# Shaping an antibody against glutaredoxin arsenate reductase

A tyrosine on a surface loop is the landmark of this site on the target, glutaredoxin arsenate reductase. Both chains of the starting binder, an antibody Fv, gather around it. All structures here are computed, and every outcome reflects a model's assessment of the predicted interface rather than a measurement.

Target sequence: MSKTKVAFICVHNSCRSQIAEALGKHLAGDKFDFYSAGTEAIPQMNQDAVRLMKELYSIDMEQTQHSKLLKDIPPVDVVVTMGCNVNCPYLPCKHREDWGLEDPTGKSDEEFKNIIKKIEEQILHLK

Starting design: VH: EVQLVQSGAEVKKPGESLKISCKGSGYTFTDYWIGWVRQMPGKGLEWMGDIYPEDSNTYYSEKFKVQVTISADKSISTAYLQWSSLKASDTAMYYCARLGSHDQPLLQYWGQGTLVTVSS VL: DIVMTQTPLSLSVTPGQPASISCRSSQSLVVGGGINILHWYLQKPGQSPQLLIYEASNRFEGVPDRFSGSGSGTDFTLKISRVEAEDVGVYYCMQMFLTPGTFGQGTKVEIK

Binder residues carry VH or VL and are numbered sequentially along each chain; residues without a prefix belong to the target. The landmark is Tyr90, and VL CDR3 runs alongside its loop. Each step modifies the parent sequence, the best design up to that point.

## Step 1

What happens with VL Val31Trp, VL Gly32Leu and VL Pro100Arg? The valine rests against Leu91, the glycine shares a backbone hydrogen bond with Leu70, and the proline grazes Val86 and Asn87.

The variant ranks far lower. No reliable complex is predicted, so crowding by the larger side chains is only a possible explanation.

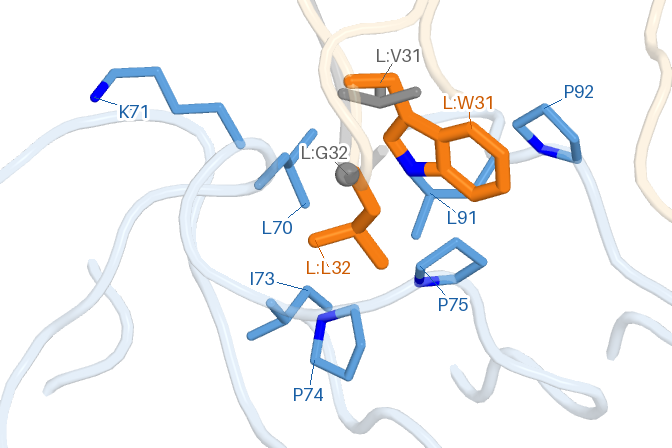
VL Val31Trp and VL Gly32Leu are overlaid on the parent pose, with old side chains gray, new ones orange, and target residues including Leu70 and Leu91 blue. Only one of the repeated predictions is pictured each time, with dashes for its possible hydrogen bonds; the text follows the consensus of the predictions, so the two can differ.

## Step 2

How do VL Gly32Arg, VL Gly33Lys and VL Pro100Tyr fare? The first glycine bonds to the Leu70 backbone, the second brushes Ile73 and Pro75, and the proline skims Val86 and Asn87.

This design ranks much lower, and its placement is uncertain. Positive charges may suit the nonpolar patch around Ile73 poorly, though replacing the proline could also matter.

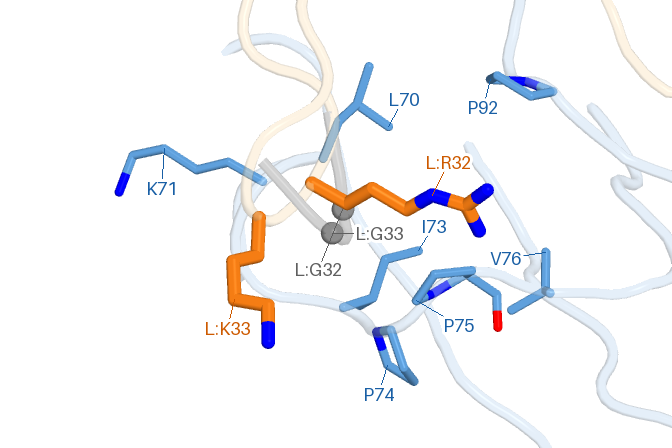
VL Gly32Arg and VL Gly33Lys are laid onto the parent pose near Leu70, Ile73 and Pro75.

## Step 3

What follows from VH Tyr59Ala and VL Val30Asp? The tyrosine lies against Tyr90, while the valine just reaches Lys71.

The pair ranks far lower and yields no dependable structure. Alanine cannot cover the surface an aromatic ring does, which may contribute, but the aspartate's effect cannot be separated.

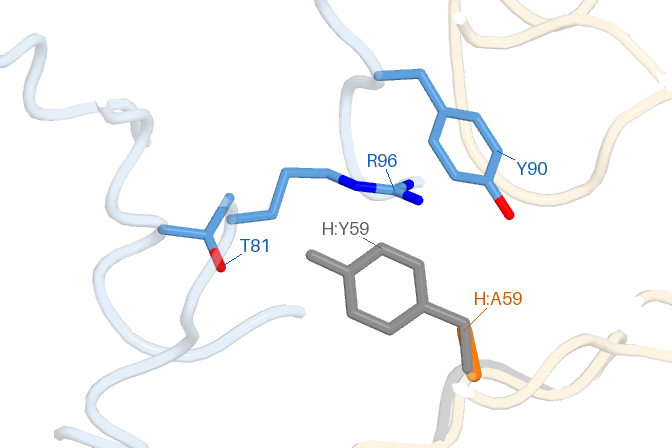
VH Tyr59Ala is superimposed on the parent pose beside Thr81, Tyr90 and Arg96.

## Step 4

Where do VH His102Asp, VL Ile37Leu and VL Leu98Thr leave the design? The histidine lightly touches Pro92 and Cys93, the isoleucine meets Pro92, and the leucine sits against Thr39 and Pro89.

It ranks far lower, with no trustworthy pose. One possibility is that the shorter, more polar threonine cannot replace leucine's packing.

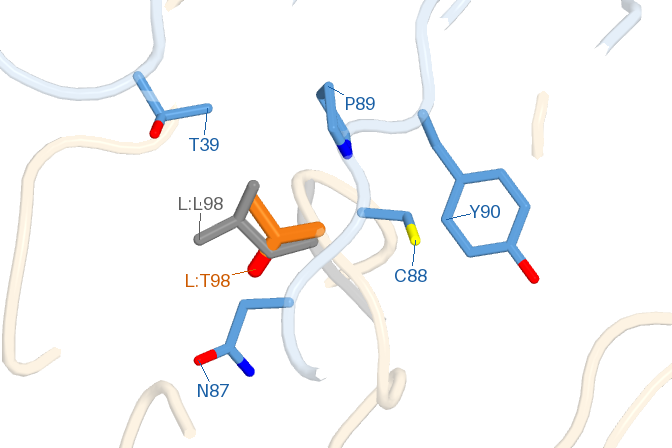
VL Leu98Thr is overlaid on the parent pose near Thr39 and Pro89.

## Step 5

What is the effect of VH Tyr59Ile with VL Thr99Arg? Both old residues contact Tyr90, and the threonine also hydrogen-bonds with Val86, Asn87 and Cys88.

The result ranks lower. Its contacts are uncertain, but a long, charged arginine may fit awkwardly where threonine follows the target backbone closely.

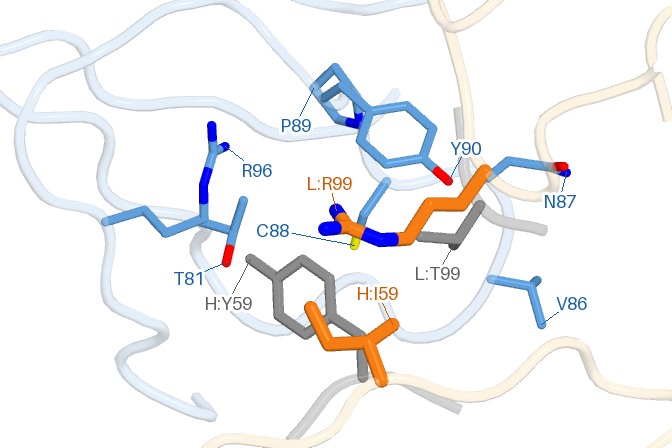
VL Thr99Arg and VH Tyr59Ile appear with the target loop from Val86 to Tyr90.

## Step 6

How does the design respond to VH Asn57Phe, VH Pro105Ala and VL Val31Thr? The asparagine grazes Arg96, the proline leans on Tyr90 and Pro92, and the valine contacts Leu91.

It ranks much lower and has no well-defined placement. Reduced nonpolar contact along Tyr90 to Pro92 is a plausible cause. The starting design is still the parent sequence.

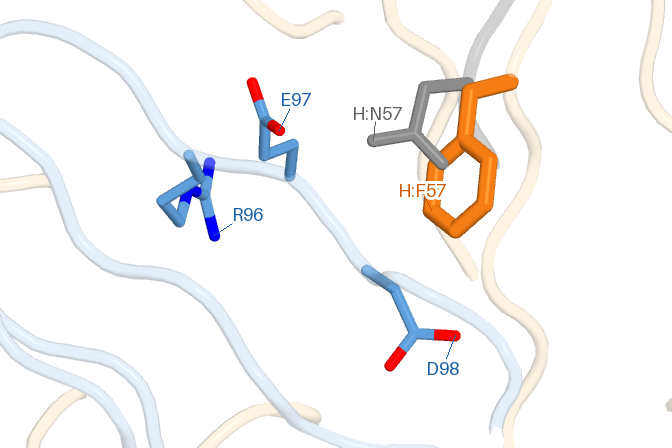
VH Asn57Phe is laid onto the parent pose near Arg96, Glu97 and Asp98.

## Step 7

What comes of VL Gly32Tyr and VL Ile37Leu? The glycine offers a backbone hydrogen bond to Leu70, and the isoleucine touches Pro92.

This variant ranks higher and becomes the parent sequence. VL Tyr32 keeps the Leu70 bond, nestles among Ile73, Pro74, Pro75, Val76, Leu91 and Pro92, and hydrogen-bonds to the Pro92 backbone. VL Leu37 preserves the Pro92 contact. A ring with a polar tip seems well matched to this nonpolar hollow, although neither substitution is tested alone.

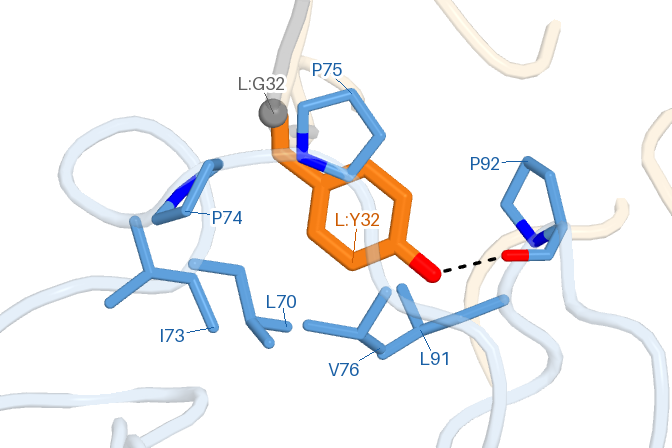
VL Gly32Tyr is shown with Leu70, Ile73 to Val76, Leu91 and Pro92.

## Step 8

What do VH Tyr52Phe, VH Asp55Asn and VL Leu98Thr do? Neither VH residue touches the target consistently, whereas the leucine meets Thr39, Asn87 and Pro89.

They leave the design ranked far lower, without a reliable pose. VL Leu98Thr also features in step 4, which casts suspicion on the loss of leucine's packing.

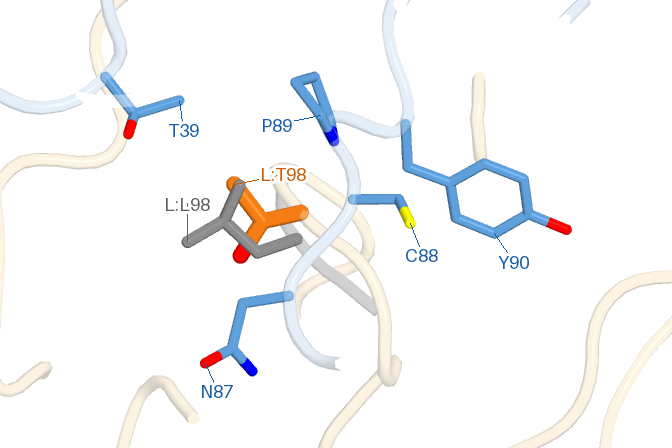
VL Leu98Thr is superimposed on the parent pose beside Thr39, Asn87 and Pro89.

## Step 9

How do VH Trp33Glu and VL Thr99Ile compare with the parent sequence? The tryptophan now only brushes Arg96. The threonine hydrogen-bonds along Val86 to Cys88 and rests against Cys88 and Tyr90.

The ranking is about level, so neither substitution is kept. VH Glu33 forms a salt bridge with Arg96, and VL Ile99 retains the packing and bonds through its backbone to Asn87 and Cys88. Losing the threonine hydroxyl and the VL Asp1 bond to Asn87 may offset the new charge pair.

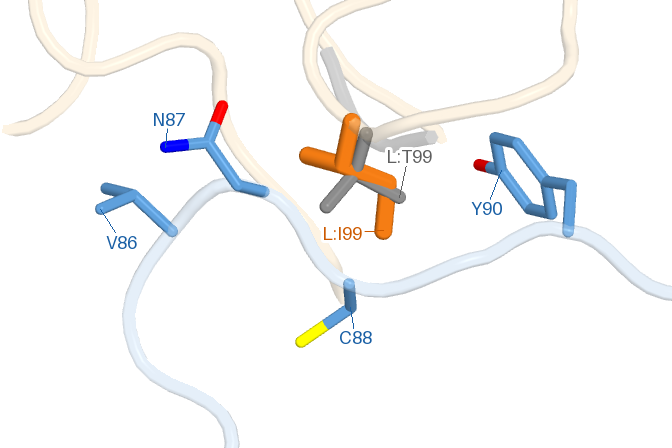
VL Thr99Ile appears beside Val86, Asn87, Cys88 and Tyr90.

## Step 10

What happens when VL Phe97Leu accompanies VL Thr99Arg? The phenylalanine touches Leu70 and pairs with the Tyr90 backbone, while the threonine bonds along Val86 to Cys88.

The combination ranks lower. VL Leu97 keeps its backbone bond but loses Leu70. VL Arg99 bonds with Cys88 and Tyr90 but not Val86 or Asn87, and VL Asp1 and VL Leu98 also release Asn87. A looser fit around Asn87 may be responsible.

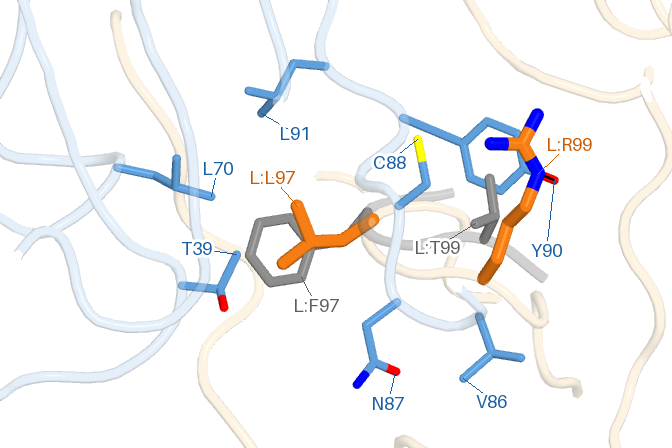
VL Thr99Arg and VL Phe97Leu are drawn with Leu70, Asn87, Cys88 and Tyr90.

## Step 11

Where does a design with VH Tyr52Asp, VH Asn57Lys and VL Val30Leu land? The old VH residues have no consistent target partner, and the valine skims Lys71.

It ranks higher, and all three substitutions carry forward. VL Leu30 settles against Lys71, VH Lys57 just reaches Cys84 and Asp98, and VH Asp52 finds no regular partner. VH Trp33 gains Tyr90 and VH Tyr59 gains Cys88, while VL Asp1 loses its Asn87 bond. Leucine's longer reach and a positive charge near Asp98 could both help.

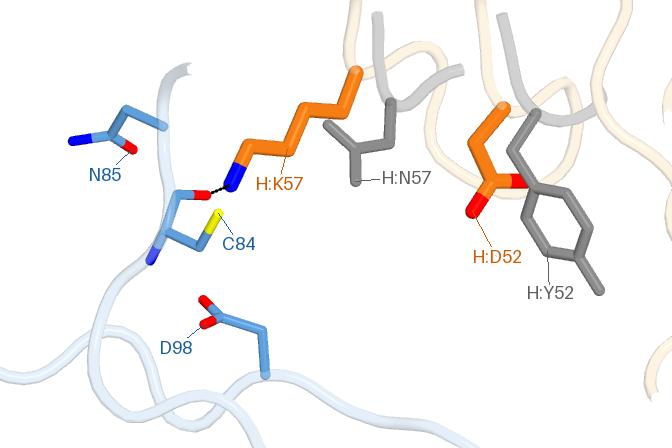
VH Asn57Lys and VH Tyr52Asp appear with Cys84, Asn85 and Asp98, with the old binder laid onto the new pose.

## Step 12

What results from VH Asp103Ser, VL Phe97Val and VL Pro100Leu? The aspartate grazes Cys93 and Lys94, the phenylalanine contacts Leu70 and the Tyr90 backbone, and the proline brushes Asn87.

The variant ranks far lower and cannot be placed reliably. As in steps 1 and 2, a large drop accompanies replacement of VL Pro100, whose rigid ring may help shape VL CDR3.

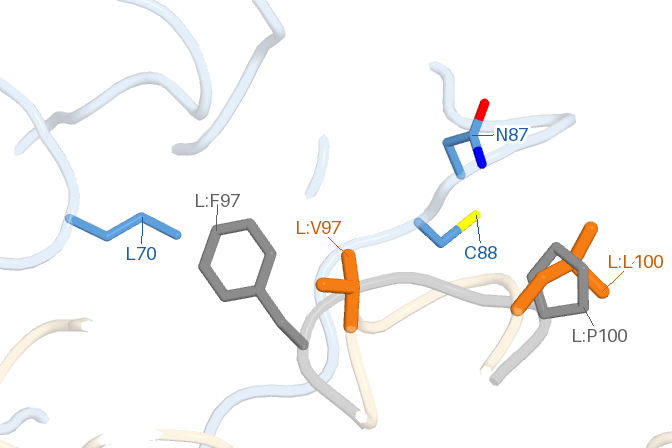
VL Phe97Val and VL Pro100Leu are overlaid on the parent pose near Leu70, Asn87 and Cys88.

## Step 13

How do VL Leu30Trp and VL Phe97Leu perform? The leucine lies against Lys71, and the phenylalanine touches Leu70 while bonding to the Tyr90 backbone.

The pair ranks higher and enters the parent sequence. VL Trp30 stays against Lys71. VL Leu97 keeps the Tyr90 bond but gives up Leu70, and VL Thr99 loses a hydrogen bond to Asn87, though their backbones are paired. Tryptophan's broad face may cover the lysine's hydrocarbon stem better, but the contacts do not clearly explain the gain.

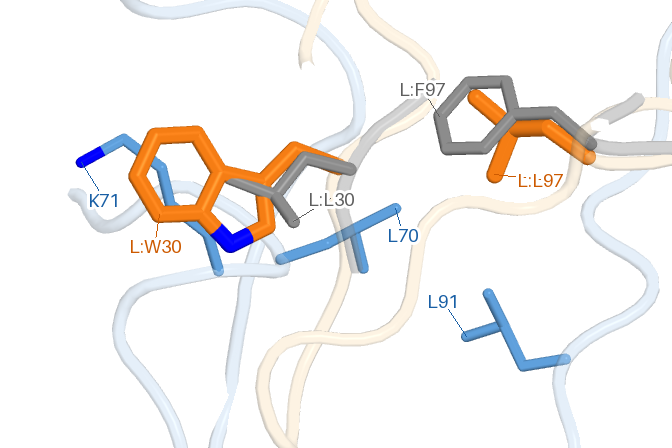
VL Phe97Leu and VL Leu30Trp are shown with Leu70, Lys71 and Leu91.

## Step 14

What is the effect of VL Gln27Trp and VL Thr99Val? The glutamine lightly touches Thr39. The threonine rests on Cys88 and pairs with the Asn87 and Cys88 backbones.

This design ranks far lower. VL Trp27 meets Thr39 and Glu40, and VH Pro105 and VL Gly33 gain contacts, but VL Val99 keeps only the Cys88 backbone bond. VH Trp33 leaves Tyr90, and VH Lys57 loses its bonds to Cys84 and Asp98. The new contacts apparently cannot compensate for this rearrangement.

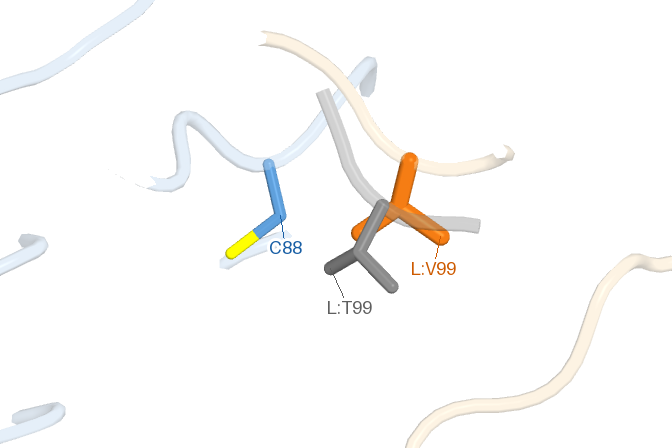
VL Thr99Val is drawn next to Cys88.

## Step 15

What follows from VH Lys57Leu, VH Leu99Ile and VL Leu98Met? The lysine hydrogen-bonds to the Cys84 backbone and forms a salt bridge with Asp98. VH Leu99 contacts Tyr90, and VL Leu98 meets Asn87 and Pro89.

The variant ranks much lower. VL Met98 keeps its partners and adds Thr39, but VH Leu57 has no stable contact and VH Ile99 only grazes Tyr90. That tyrosine gains a bond to VH Asp50 but loses VH Gly100 and VH Leu106, and VL Thr99 unpairs from Asn87. The missing charge and the disturbed Tyr90 pocket are both plausible causes.

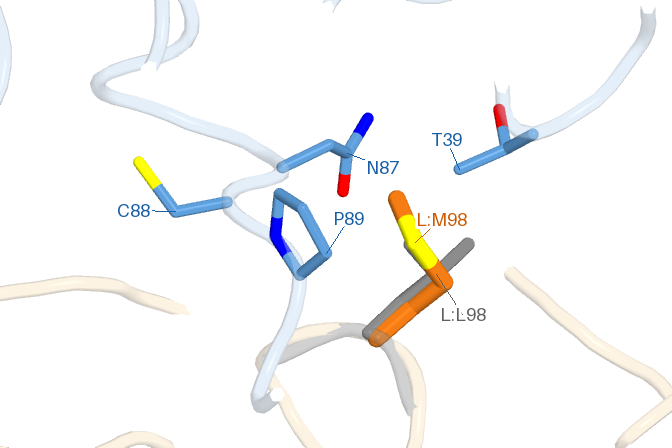
VL Leu98Met appears among Thr39, Asn87, Cys88 and Pro89.

## Step 16

How does the design fare with VL Met96Thr and VL Thr99Val? The methionine presses against Tyr90, and the threonine pairs with the Asn87 and Cys88 backbones.

It ranks lower. VL Thr96 hardly reaches Tyr90, and VL Val99 bonds only with Cys88. Although VH His102 and VH Pro105 gain contacts, VH Trp33 and VH Lys57 suffer the same losses as in step 14, suggesting that the shared valine shifts the interface.

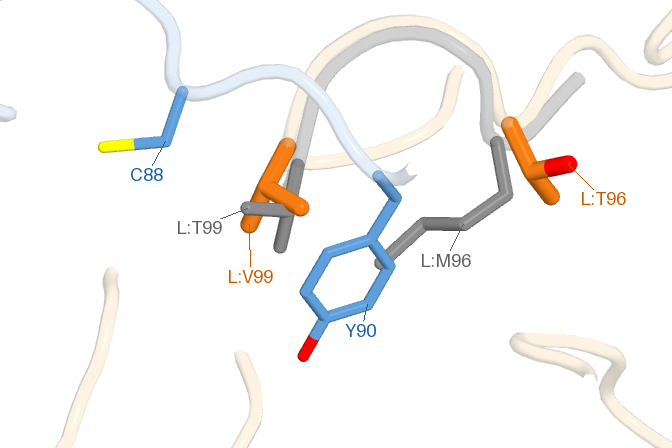
VL Thr99Val and VL Met96Thr are shown beside Cys88 and Tyr90.

## Step 17

What comes of VH Tyr59Phe and VH Leu106Phe? The tyrosine sits against Cys88, and the leucine against Tyr90.

The ranking is essentially unchanged, and the parent sequence stays. VH Phe59, VH Asp50 and VH Pro105 now engage Tyr90, while VH Phe106 and VH Trp33 do not. The VH Lys57 bonds also disappear, so the new contacts may balance the losses.

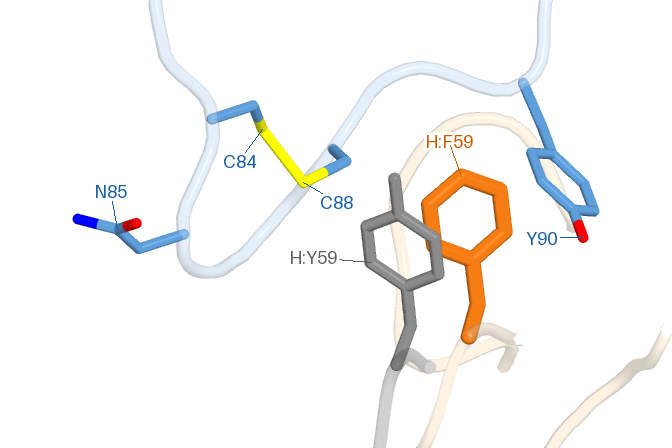
VH Tyr59Phe is drawn with Cys84, Asn85, Cys88 and Tyr90.

## What the predictions favor

The best design comes from step 13. It ranks far higher than the start and has a confidently predicted interface. It carries VH Tyr52Asp, VH Asn57Lys, VL Val30Trp, VL Gly32Tyr, VL Ile37Leu and VL Phe97Leu.

Final design: VH: EVQLVQSGAEVKKPGESLKISCKGSGYTFTDYWIGWVRQMPGKGLEWMGDIDPEDSKTYYSEKFKVQVTISADKSISTAYLQWSSLKASDTAMYYCARLGSHDQPLLQYWGQGTLVTVSS VL: DIVMTQTPLSLSVTPGQPASISCRSSQSLWVYGGINLLHWYLQKPGQSPQLLIYEASNRFEGVPDRFSGSGSGTDFTLKISRVEAEDVGVYYCMQMLLTPGTFGQGTKVEIK

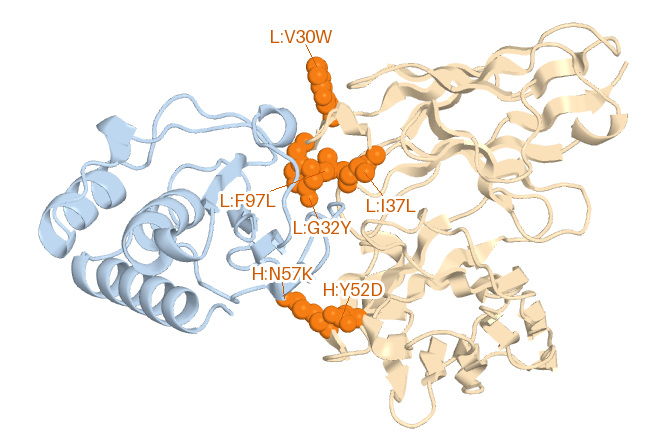
The final complex shows the target in pale blue and the binder in pale orange, with side chains that differ from the start as orange spheres.

Because substitutions always come in groups, preferences at single positions are inferences. In VL CDR1, the predictions favor tyrosine at VL 32 to fill the hollow between Ile73 and Pro92, and a large nonpolar side chain at VL 30 against Lys71. They also favor a nonpolar enclosure for Tyr90, supplied by VH Trp33, VH Leu99, VH Leu106 and VL Met96. Lysine at VH 57 complements Asp98, although step 17 suggests its bonds can be traded for other contacts.

Along Asn87 to Tyr90, the favored designs preserve backbone pairing with VL CDR3, using leucine or phenylalanine at VL 97, leucine at VL 98, threonine at VL 99 and proline at VL 100. Isoleucine at VL 99 is tolerated in the combination tried. The predictions argue against arginine or valine there, threonine at VL 96 or VL 98, a nonaromatic residue at VH 59, and replacing VL Pro100.